# Side-chain swaps in a nanobody modelled against Immunity protein 35

A lone cysteine, the only one in the target sequence, sits in a strand of Immunity protein 35 from Burkholderiaceae. This sequence, possibly one domain of the protein, was paired with a 126-residue nanobody.

Target: MKVRELLHALRDVDADSTVLFLAEHADADDADEVCEVYLAPRPWTYESGDYGARGYQSWYPYRPEQRGSAYASVRYETRRVVVLSTGPTNLRFVRPEDMLSDFGPEAR

Starting nanobody: QVQLVESGGGLVQAGGSLRLSCAVSGRTDSIASIGWFRQAPGKEREFVATINWRDGSTLYADSVKGRFTISRDTAKNMVFLQMNSLKIEDTALYYCAVLYILSSEAARNPEYYAYWGQGTQVTVSS

Here is the predicted structure of the unmutated complex.
């Protein structure tokens, strides 16, 4: 989902509504409140491919590492992201240069 | 991706006033807040004030409420800390810092801030 699509979907809602998150396959009583919005200052890696017989997707804030032989058809994209979280995460310790130090200051 | 440069520190008598400036350069489109922090010798870095880059809302430490005012000049990408009624206990190295997280809890906590200036010394004499 793009930020533009989310803003359009929310255009007429009550601005005082509480924002909740439900994970995939979660029960209705497993919602958590969104309390943090991370405006990522650098792009993230979007990785997709096959692991064994299953397709997979992964998002992470650093340059991709080479995958082992169990991985197939691996594709990488660089995307700008906004991250919603339901509590403190290790993103609070991420500085752009620390997560991309292996890739150089301008490259990533 | 951003650079922060503080200025305006110096020596001032108790009860006096001082205005600190933070020049923000580089990429600013992801900034959530700019905050001021201070560190006295032998103490940990403490929260002073923050300004939300998006809506201009402000937060203050209880120790500075009513005496200090944080503000922003949007045209110049400058953040200011007006310090009035200065006390000896306000003596510290003052830092500005950038936050990429929209959260009031994060705004008060130095661990959440990604980039820091070099600091400007404020010394309050009796």
């Amino acid at each position: 989902m793009k930020v533009r699509e989310l803003l359009h979907a929310l255009r007429d809602v009550d601005a005082d509504s509480t924002v909740l998150f439900l994970a995939e396959h979660a029960d209705a009583d497993d919602a958590d409140e969104v309390c943090e919005v991370y405006l990522a200052p650098r792009p993230w890696t979007y990785e997709s491919g096959d692991y064994g017989a299953r397709g997979y997707q992964s998002w992470y804030p650093y340059r991709p590492e080479q995958r082992g032989s169990a991985y197939a058809s691996v594709r990488y994209e660089t995307r700008r992201v906004v991250v919603l979280s339901t509590g403190p995460t290790n993103l609070r310790f991420v500085r752009p240069e620390d997560m991309l130090s292996d890739f150089g200051p301008e490259a990533r | 991706q951003v650079q922060l440069v503080e200025s305006g520190g110096g020596l001032v008598q108790a009860g006096g006033s001082l205005r600190l400036s933070c020049a923000v350069s580089g990429r600013t489109d992801s900034i959530a807040s700019i905050g001021w922090f201070r560190q006295a010798p032998g103490k940990e870095r403490e929260f002073v004030a923050t300004i939300n880059w998006r809506d201009g809302s402000t937060l203050y430490a209880d120790s500075v409420k009513g005496r200090f005012t944080i503000s922003r000049d949007t045209a110049k990408n400058m953040v200011f800390l007006q310090m009035n009624s200065l006390k000896i206990e306000d003596t510290a190295l003052y830092y500005c810092a950038v936050l990429y997280i929209l959260s009031s809890e994060a705004a008060r906590n130095p661990e959440y801030y990604a980039y820091w200036g070099q600091g400007t010394q404020v010394t309050v004499s009796s």

All structures and binding changes described here were computed, and none was measured experimentally. Residues are numbered sequentially along each chain, without an antibody numbering scheme. At each step, a script made swaps in the current lead, the best design up to that point, mostly within its binding loops (CDR1, CDR2 and CDR3). The starting nanobody had no reliable predicted placement on the target.

## 1. p.Ser30Asp + p.Arg54Pro + p.Ala114Ile

These swaps, one in each binder loop, were disfavored by the calculation. They added an acid to CDR1, replaced a CDR2 base with rigid proline and enlarged a CDR3 side chain. Neither design settled on the target, so contacts could not explain the difference.

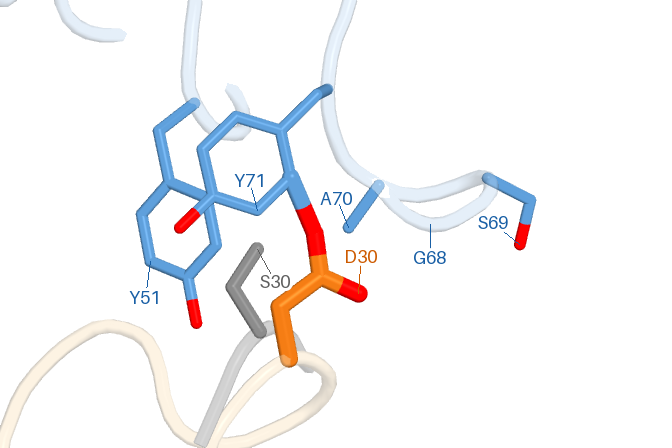
The p.Ser30Asp swap near target Tyr51, Ser69 and Tyr71, with the old binder laid onto the new pose (old side chain gray, new orange, target residues blue). Throughout, dashed lines are the polar contacts of just the one model drawn; only those that persist from model to model count as bonds in the text.

## 2. p.Ser33Ala + p.Leu102Phe + p.Glu111Asn

This combination was predicted to be harmful. The binder lost a hydroxyl in CDR1, while CDR3 gained an aromatic ring and lost a negative charge. Its placement remained uncertain.

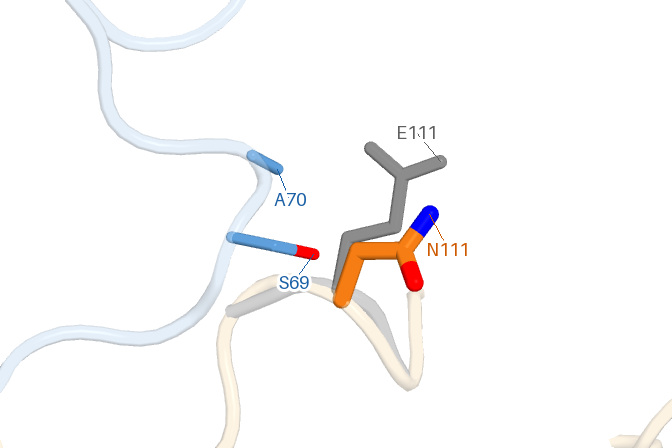
The p.Glu111Asn swap near target Ser69 and Ala70, with the old binder laid onto the new pose.

## 3. p.Ser30Val + p.Ala32Gly + p.Leu102Arg

The calculation disfavored these swaps. Valine and glycine altered the bulk and flexibility of CDR1, and arginine put a charge at a hydrophobic CDR3 position. No dependable interface emerged.

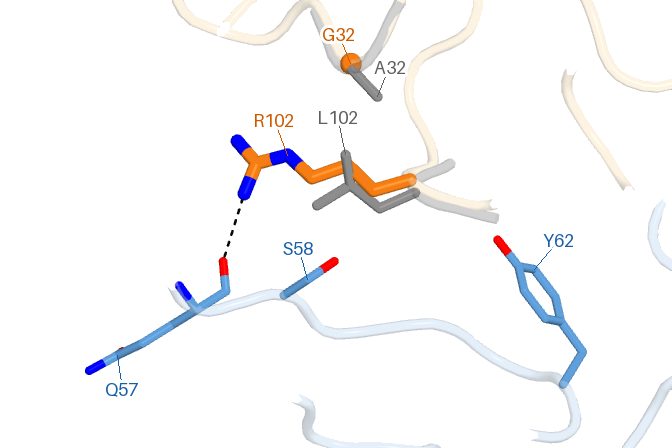
The p.Leu102Arg and p.Ala32Gly swaps near target Gln57, Ser58 and Tyr62, with the old binder laid onto the new pose.

## 4. p.Arg27Trp + p.Ile31Arg + p.Leu102Val

A harmful effect was predicted for this set. It moved a positive charge along CDR1, added a large ring there and shortened a CDR3 side chain. The modelled complex was too uncertain to suggest a cause.

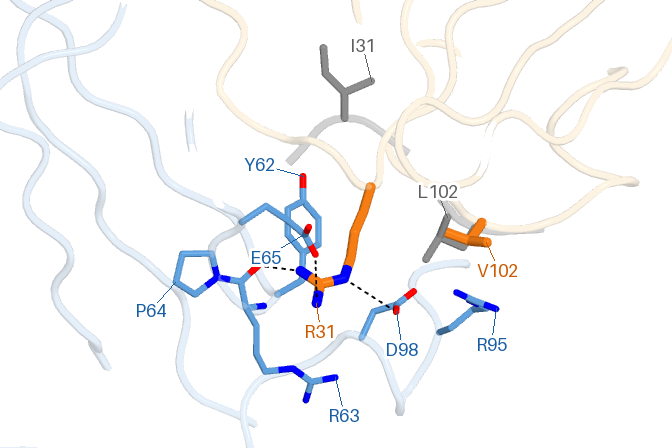
The p.Leu102Val and p.Ile31Arg swaps near target Tyr62, Glu65, Arg95 and Asp98, with the old binder laid onto the new pose.

## 5. p.Ala32Leu + p.Tyr100Ile

The pair was disfavored by the calculation. CDR1 gained hydrophobic bulk and CDR3 exchanged an aromatic ring for a branched aliphatic group, without producing a credible binding mode.

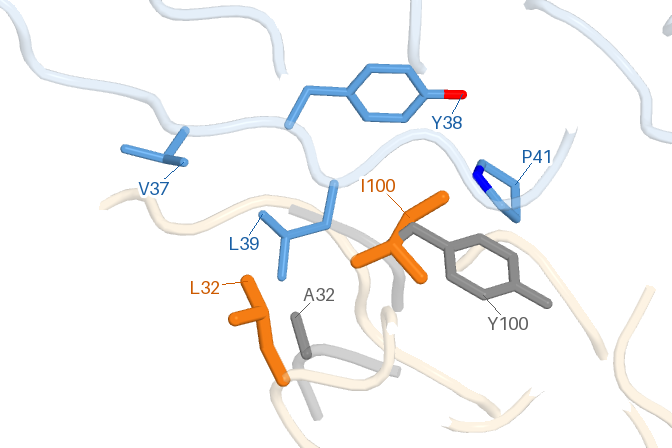
The p.Tyr100Ile and p.Ala32Leu swaps near target Val37, Tyr38, Leu39 and Pro41.

## 6. p.Tyr100Gln + p.Leu102Ala + p.Ser103Thr

These three CDR3 swaps were predicted to be harmful. Together they reduced the loop's hydrophobic surface, a common source of binding energy, but no reliable contacts were available to test that explanation.

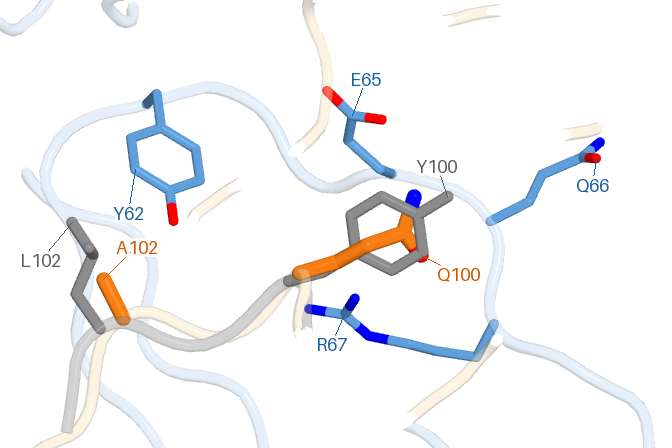
The p.Tyr100Gln and p.Leu102Ala swaps near target Tyr62, Glu65, Gln66 and Arg67, with the old binder laid onto the new pose.

## 7. p.Ser30Asp + p.Glu111Asn

Paired together, these two previously tried swaps were disfavored. CDR1 gained a negative charge and CDR3 lost one, and the binder's position stayed unresolved.

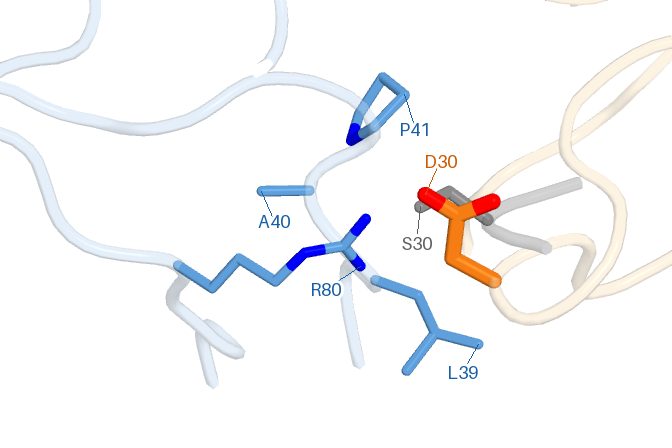
The p.Ser30Asp swap near target Leu39, Ala40, Pro41 and Arg80.

## 8. p.Ser30Arg + p.Ala114Gly

The prediction for this pair was harmful. A long basic side chain in CDR1 and a flexible glycine in CDR3 left the binder without a defined site.

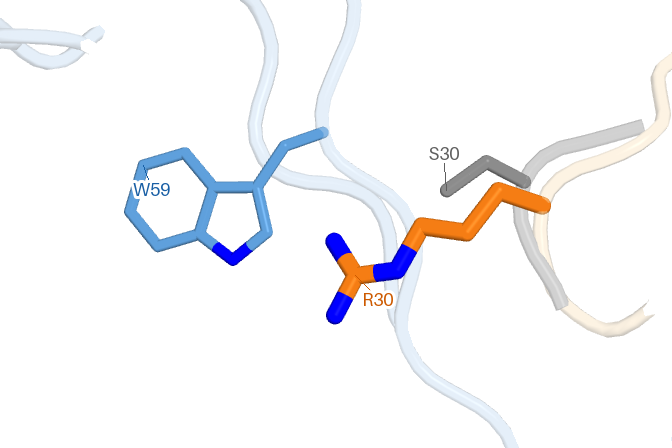
The p.Ser30Arg swap near target Trp59, with the old binder laid onto the new pose.

## 9. p.Arg27Tyr + p.Ser30Trp + p.Tyr100Met

The calculation disfavored this variant. CDR1 gained two aromatic rings while CDR3 lost one, and no trustworthy contacts resulted. The starting nanobody remained the current lead.

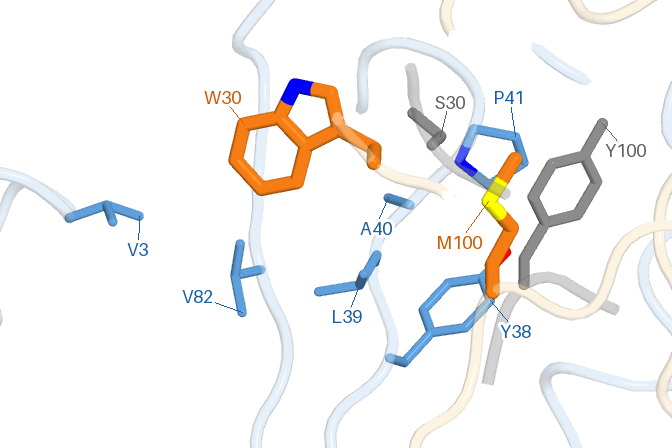
The p.Tyr100Met and p.Ser30Trp swaps near target Tyr38, Leu39, Pro41 and Val82.

## 10. p.Ser30Thr + p.Ile101Phe + p.Glu105Tyr

These swaps were strongly favored by the calculation, and all three were carried forward. For the first time the binder took up a well-defined position, along the target strand from Cys35 to Leu39.

In CDR3, binder Phe101 lay against target Glu36 and Tyr38 and the helical residues Leu91 and Arg92. Binder Tyr105 touched target Cys35, Glu36 and Pro88 and hydrogen-bonded to Glu36. In CDR1, binder Thr30 met target Leu39, Ala40 and Pro41.

The phenyl ring plausibly suited the nonpolar surface between strand and helix. Tyrosine at 105 offered a hydrogen-bond donor where the old glutamate might have been repelled by target Glu36. Because the swaps came together, none could be credited individually.

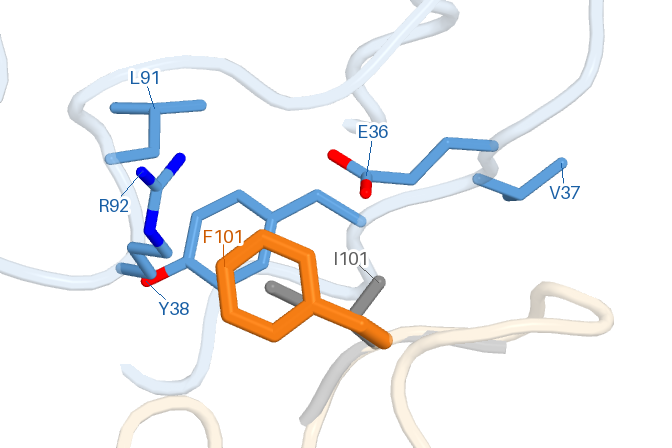
The p.Ile101Phe swap with target Glu36, Val37, Tyr38, Leu91 and Arg92.

## 11. p.Tyr115Ile

This CDR3 swap was predicted to be harmless, with about the same result as the current lead. Binder Tyr115 had hydrogen-bonded to target Arg42 and rested on Pro96, whereas isoleucine made no persistent target contact. Those interactions therefore appeared dispensable. Tyrosine was retained.

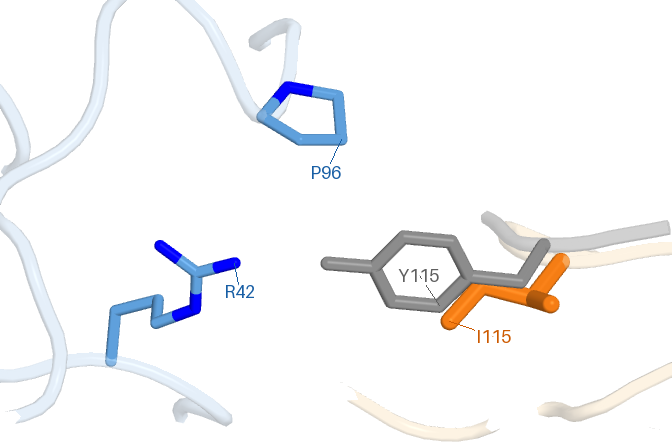
The p.Tyr115Ile swap with target Arg42 and Pro96.

## 12. p.Ser104Asp + p.Tyr115Asp

The calculation strongly disfavored the two aspartates. The defined binding mode disappeared, although binder Ser104 had made no stable target contact and step 11 had suggested that Tyr115's contacts were expendable. Added negative charge may have disturbed CDR3 or its approach to the acidic target Glu36, but the two swaps could not be separated.

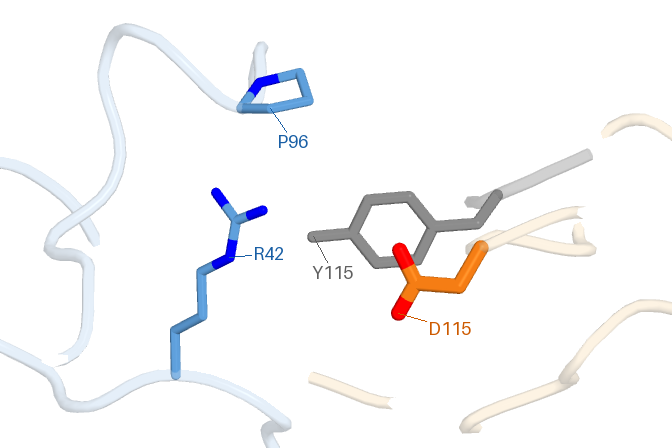
The p.Tyr115Asp swap with target Arg42 and Pro96.

## 13. p.Arg54Met + p.Tyr100Leu + p.Tyr112Arg

This set was predicted to be very harmful, and the binder could no longer be placed reliably. In the current lead, CDR2 Arg54 only grazed target Leu39. Binder Tyr100 lay against target Tyr38 and Pro41 and shared a backbone hydrogen bond with Leu39, while binder Tyr112 rested on target Arg92.

Leucine could in principle keep the backbone bond but lacked the flat ring. Arginine at 112 would have put a positive charge next to target Arg92. Either change might account for the loss.

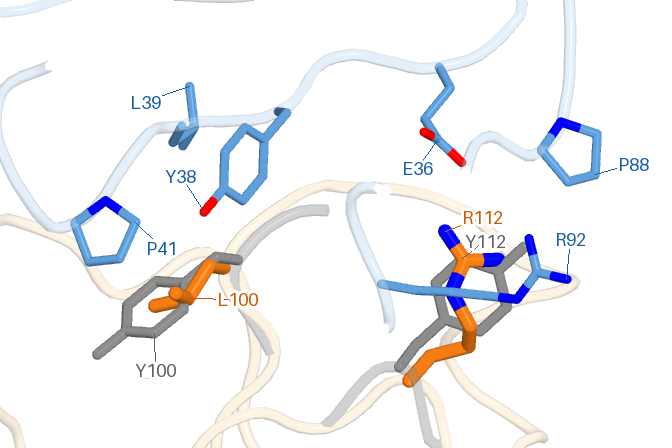
The p.Tyr100Leu and p.Tyr112Arg swaps near target Tyr38, Leu39, Pro41 and Arg92, with the variant laid onto the earlier design's pose.

## 14. p.Ala114Leu

This single swap was predicted to be helpful and entered the current lead. Binder Ala114 had only just reached target Pro96, whereas leucine nestled against both Pro96 and Met99. The longer side chain probably buried more of this nonpolar patch, outweighing the loss of the contact between binder Thr30 and target Pro41. Isoleucine at 114 had been tried in step 1, but with other swaps and no established interface, so it offered no fair comparison.

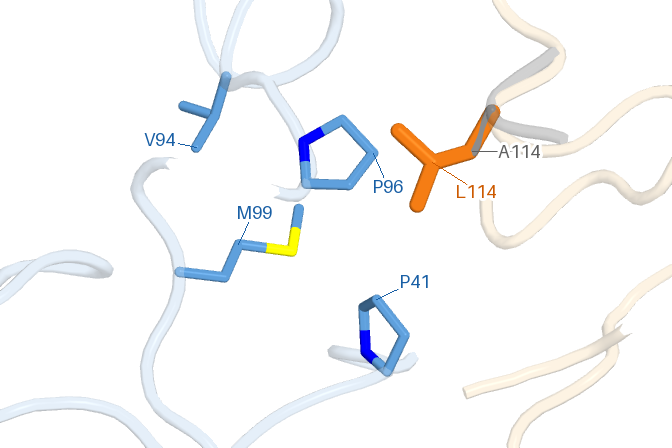
The p.Ala114Leu swap with target Pro41, Val94, Pro96 and Met99.

## 15. p.Thr30Trp + p.Leu102Ile

The calculation favored this pair, and both swaps were kept. Binder Thr30 had touched target Leu39 and Ala40; tryptophan stayed on Leu39 and extended to Arg80, Val81 and Val82. The neighboring binder Asp29 gained a salt bridge with target Arg80. Binder Ile102 preserved leucine's backbone hydrogen bond to target Val37 and its contact with Leu39, but no longer packed against Val37.

The broad indole ring covering a largely hydrophobic patch was a plausible source of the gain, although it was not tested alone. Tryptophan at 30 had also been part of the disfavored step 9, suggesting that its value depended on the rest of the binder.

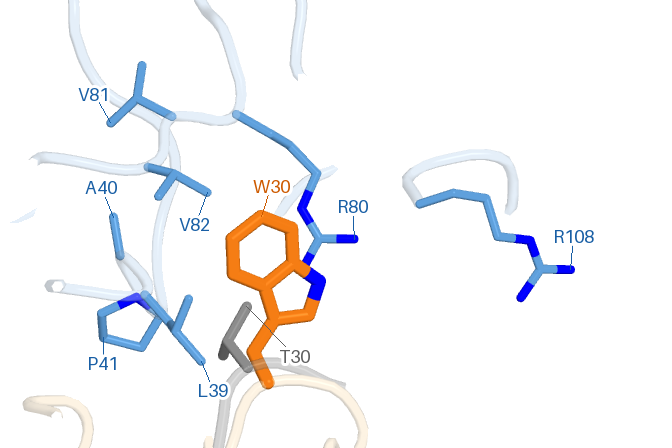
The p.Thr30Trp swap with target Leu39, Arg80, Val81 and Val82.

## 16. p.Tyr113Glu

A very harmful effect was predicted for this CDR3 swap, which left the binder without a settled position. Binder Tyr113 had no lasting contact with the target, so the contacts did not explain the result. Its ring may have supported the loop's shape, or the new charge may have been poorly tolerated.

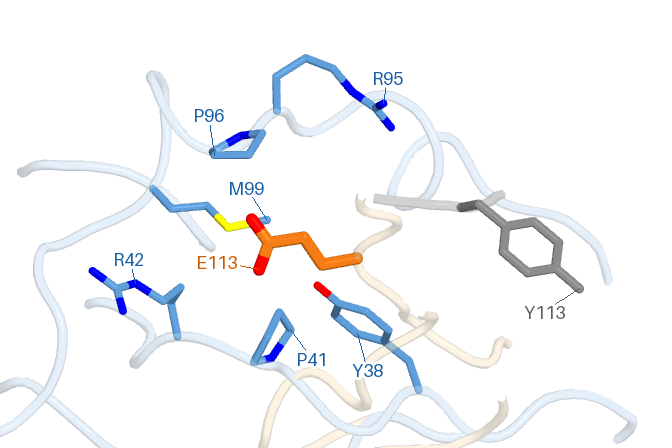
The p.Tyr113Glu swap near target Tyr38, Arg42, Arg95 and Pro96, with the variant laid onto the earlier design's pose.

## 17. p.Ser103Gln + p.Glu111Trp

These swaps were strongly disfavored by the calculation. Binder Ser103 had touched target Glu36; glutamine kept that contact, reached Cys35 and hydrogen-bonded to its backbone. Binder Glu111 had formed a salt bridge with target Arg92, whereas tryptophan only brushed Arg92 and Arg95.

Elsewhere, binder Tyr105 gained a hydrogen bond to the backbone of target Cys35 but lost its packing against Cys35 and Pro88. Binder Tyr112 gained a hydrogen bond to target Glu36, and binder Leu114 reached target Pro41. The new contacts apparently did not compensate for the lost charge pair and the altered fit of Tyr105, though neither swap was isolated.

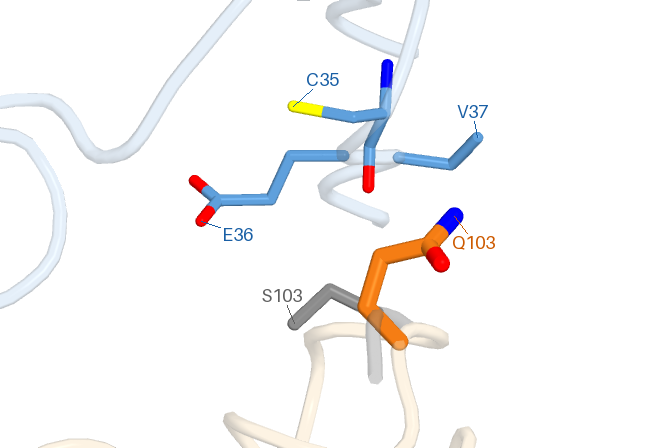
The p.Ser103Gln swap with target Cys35, Glu36 and Val37.

## 18. p.Tyr105Pro + p.Glu111Val

The calculation strongly disfavored this pair, and no dependable complex remained. Proline removed the binder tyrosine that had covered target Cys35, Glu36 and Pro88 and hydrogen-bonded to Glu36; it also constrained the CDR3 backbone. Valine could not form the salt bridge with target Arg92. The result was consistent with step 17 in pointing to these two positions, without showing which mattered more.

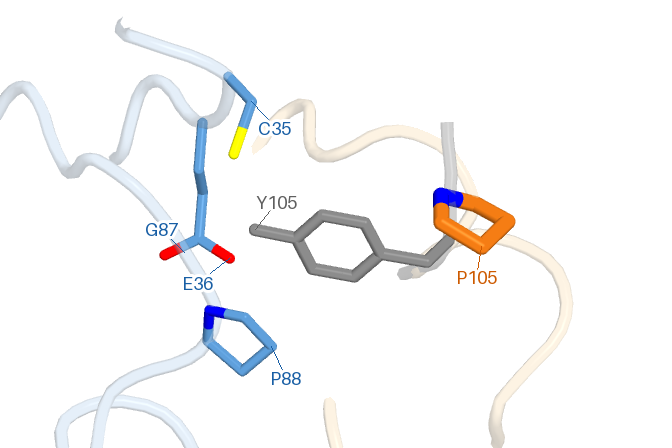
The p.Tyr105Pro swap near target Cys35, Glu36, Gly87 and Pro88, with the variant laid onto the earlier design's pose.

## 19. p.Arg54Val

This CDR2 swap was predicted to be essentially neutral. Binder Arg54 had made only glancing contact with target Leu39, and valine made none consistently. The position appeared peripheral, which made the two CDR3 swaps the likelier cause of the loss in step 13. Arginine was retained.

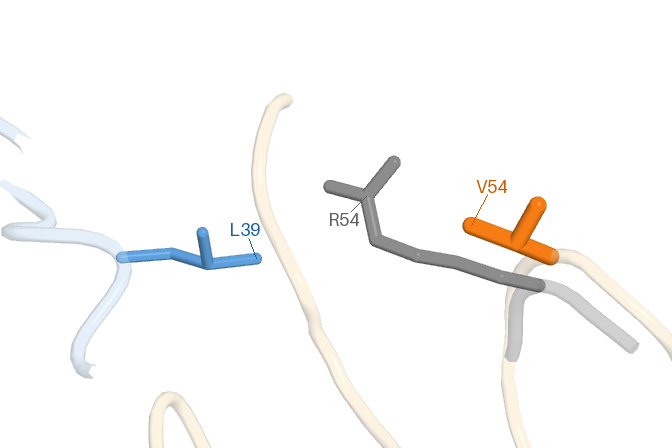
The p.Arg54Val swap with target Leu39.

## The resulting design

The best design came from step 15 and differed from the start by p.Ser30Trp + p.Ile101Phe + p.Leu102Ile + p.Glu105Tyr + p.Ala114Leu. The calculation strongly favored it over the starting nanobody and placed its interface with confidence.

Final nanobody: QVQLVESGGGLVQAGGSLRLSCAVSGRTDWIASIGWFRQAPGKEREFVATINWRDGSTLYADSVKGRFTISRDTAKNMVFLQMNSLKIEDTALYYCAVLYFISSYAARNPEYYLYWGQGTQVTVSS

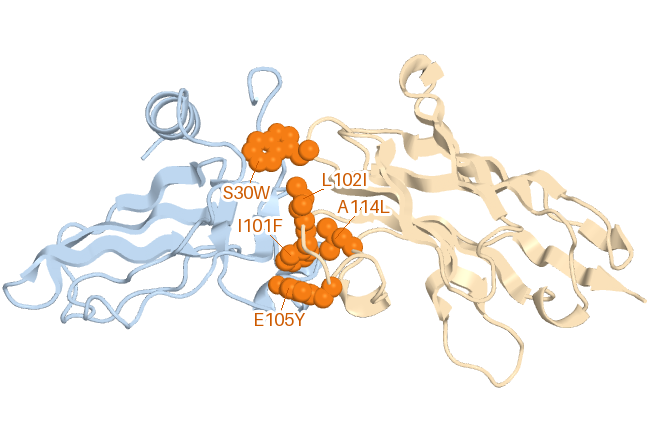
The whole final complex, with the target in pale blue, the binder in pale orange and side chains that differ from the start as orange spheres.

## What the predictions favor

The predictions favored a CDR3 running alongside the target's Cys35–Leu39 strand, with backbone hydrogen bonds from binder positions 100 and 102 to target Leu39 and Val37. Aromatic binder side chains surrounded this pairing: Tyr100 on target Tyr38 and Pro41, Phe101 between the strand and Leu91–Arg92, and Tyr105 on Cys35, Glu36 and Pro88. Position 102 accommodated leucine or isoleucine.

At the edges, the favored design used a large aromatic at binder position 30, against target Leu39 and Arg80–Val82, and leucine at 114, against target Pro96 and Met99. Binder Glu111 and Asp29 supplied acids for target Arg92 and Arg80, and binder Tyr112 also lay on Arg92. Binder Arg27 formed a salt bridge with target Asp102 and a hydrogen bond to the Ala107 backbone, though it sat near the like charge of Arg80. Several of these roles were inferred from contacts or combined swaps only.

Binder positions 54 and 115 each tolerated an aliphatic replacement. The predictions argued against glutamate at 113, against aspartates at 104 and 115 together, and against combinations that removed the rings at 100, 105 or 112 or the acid at 111.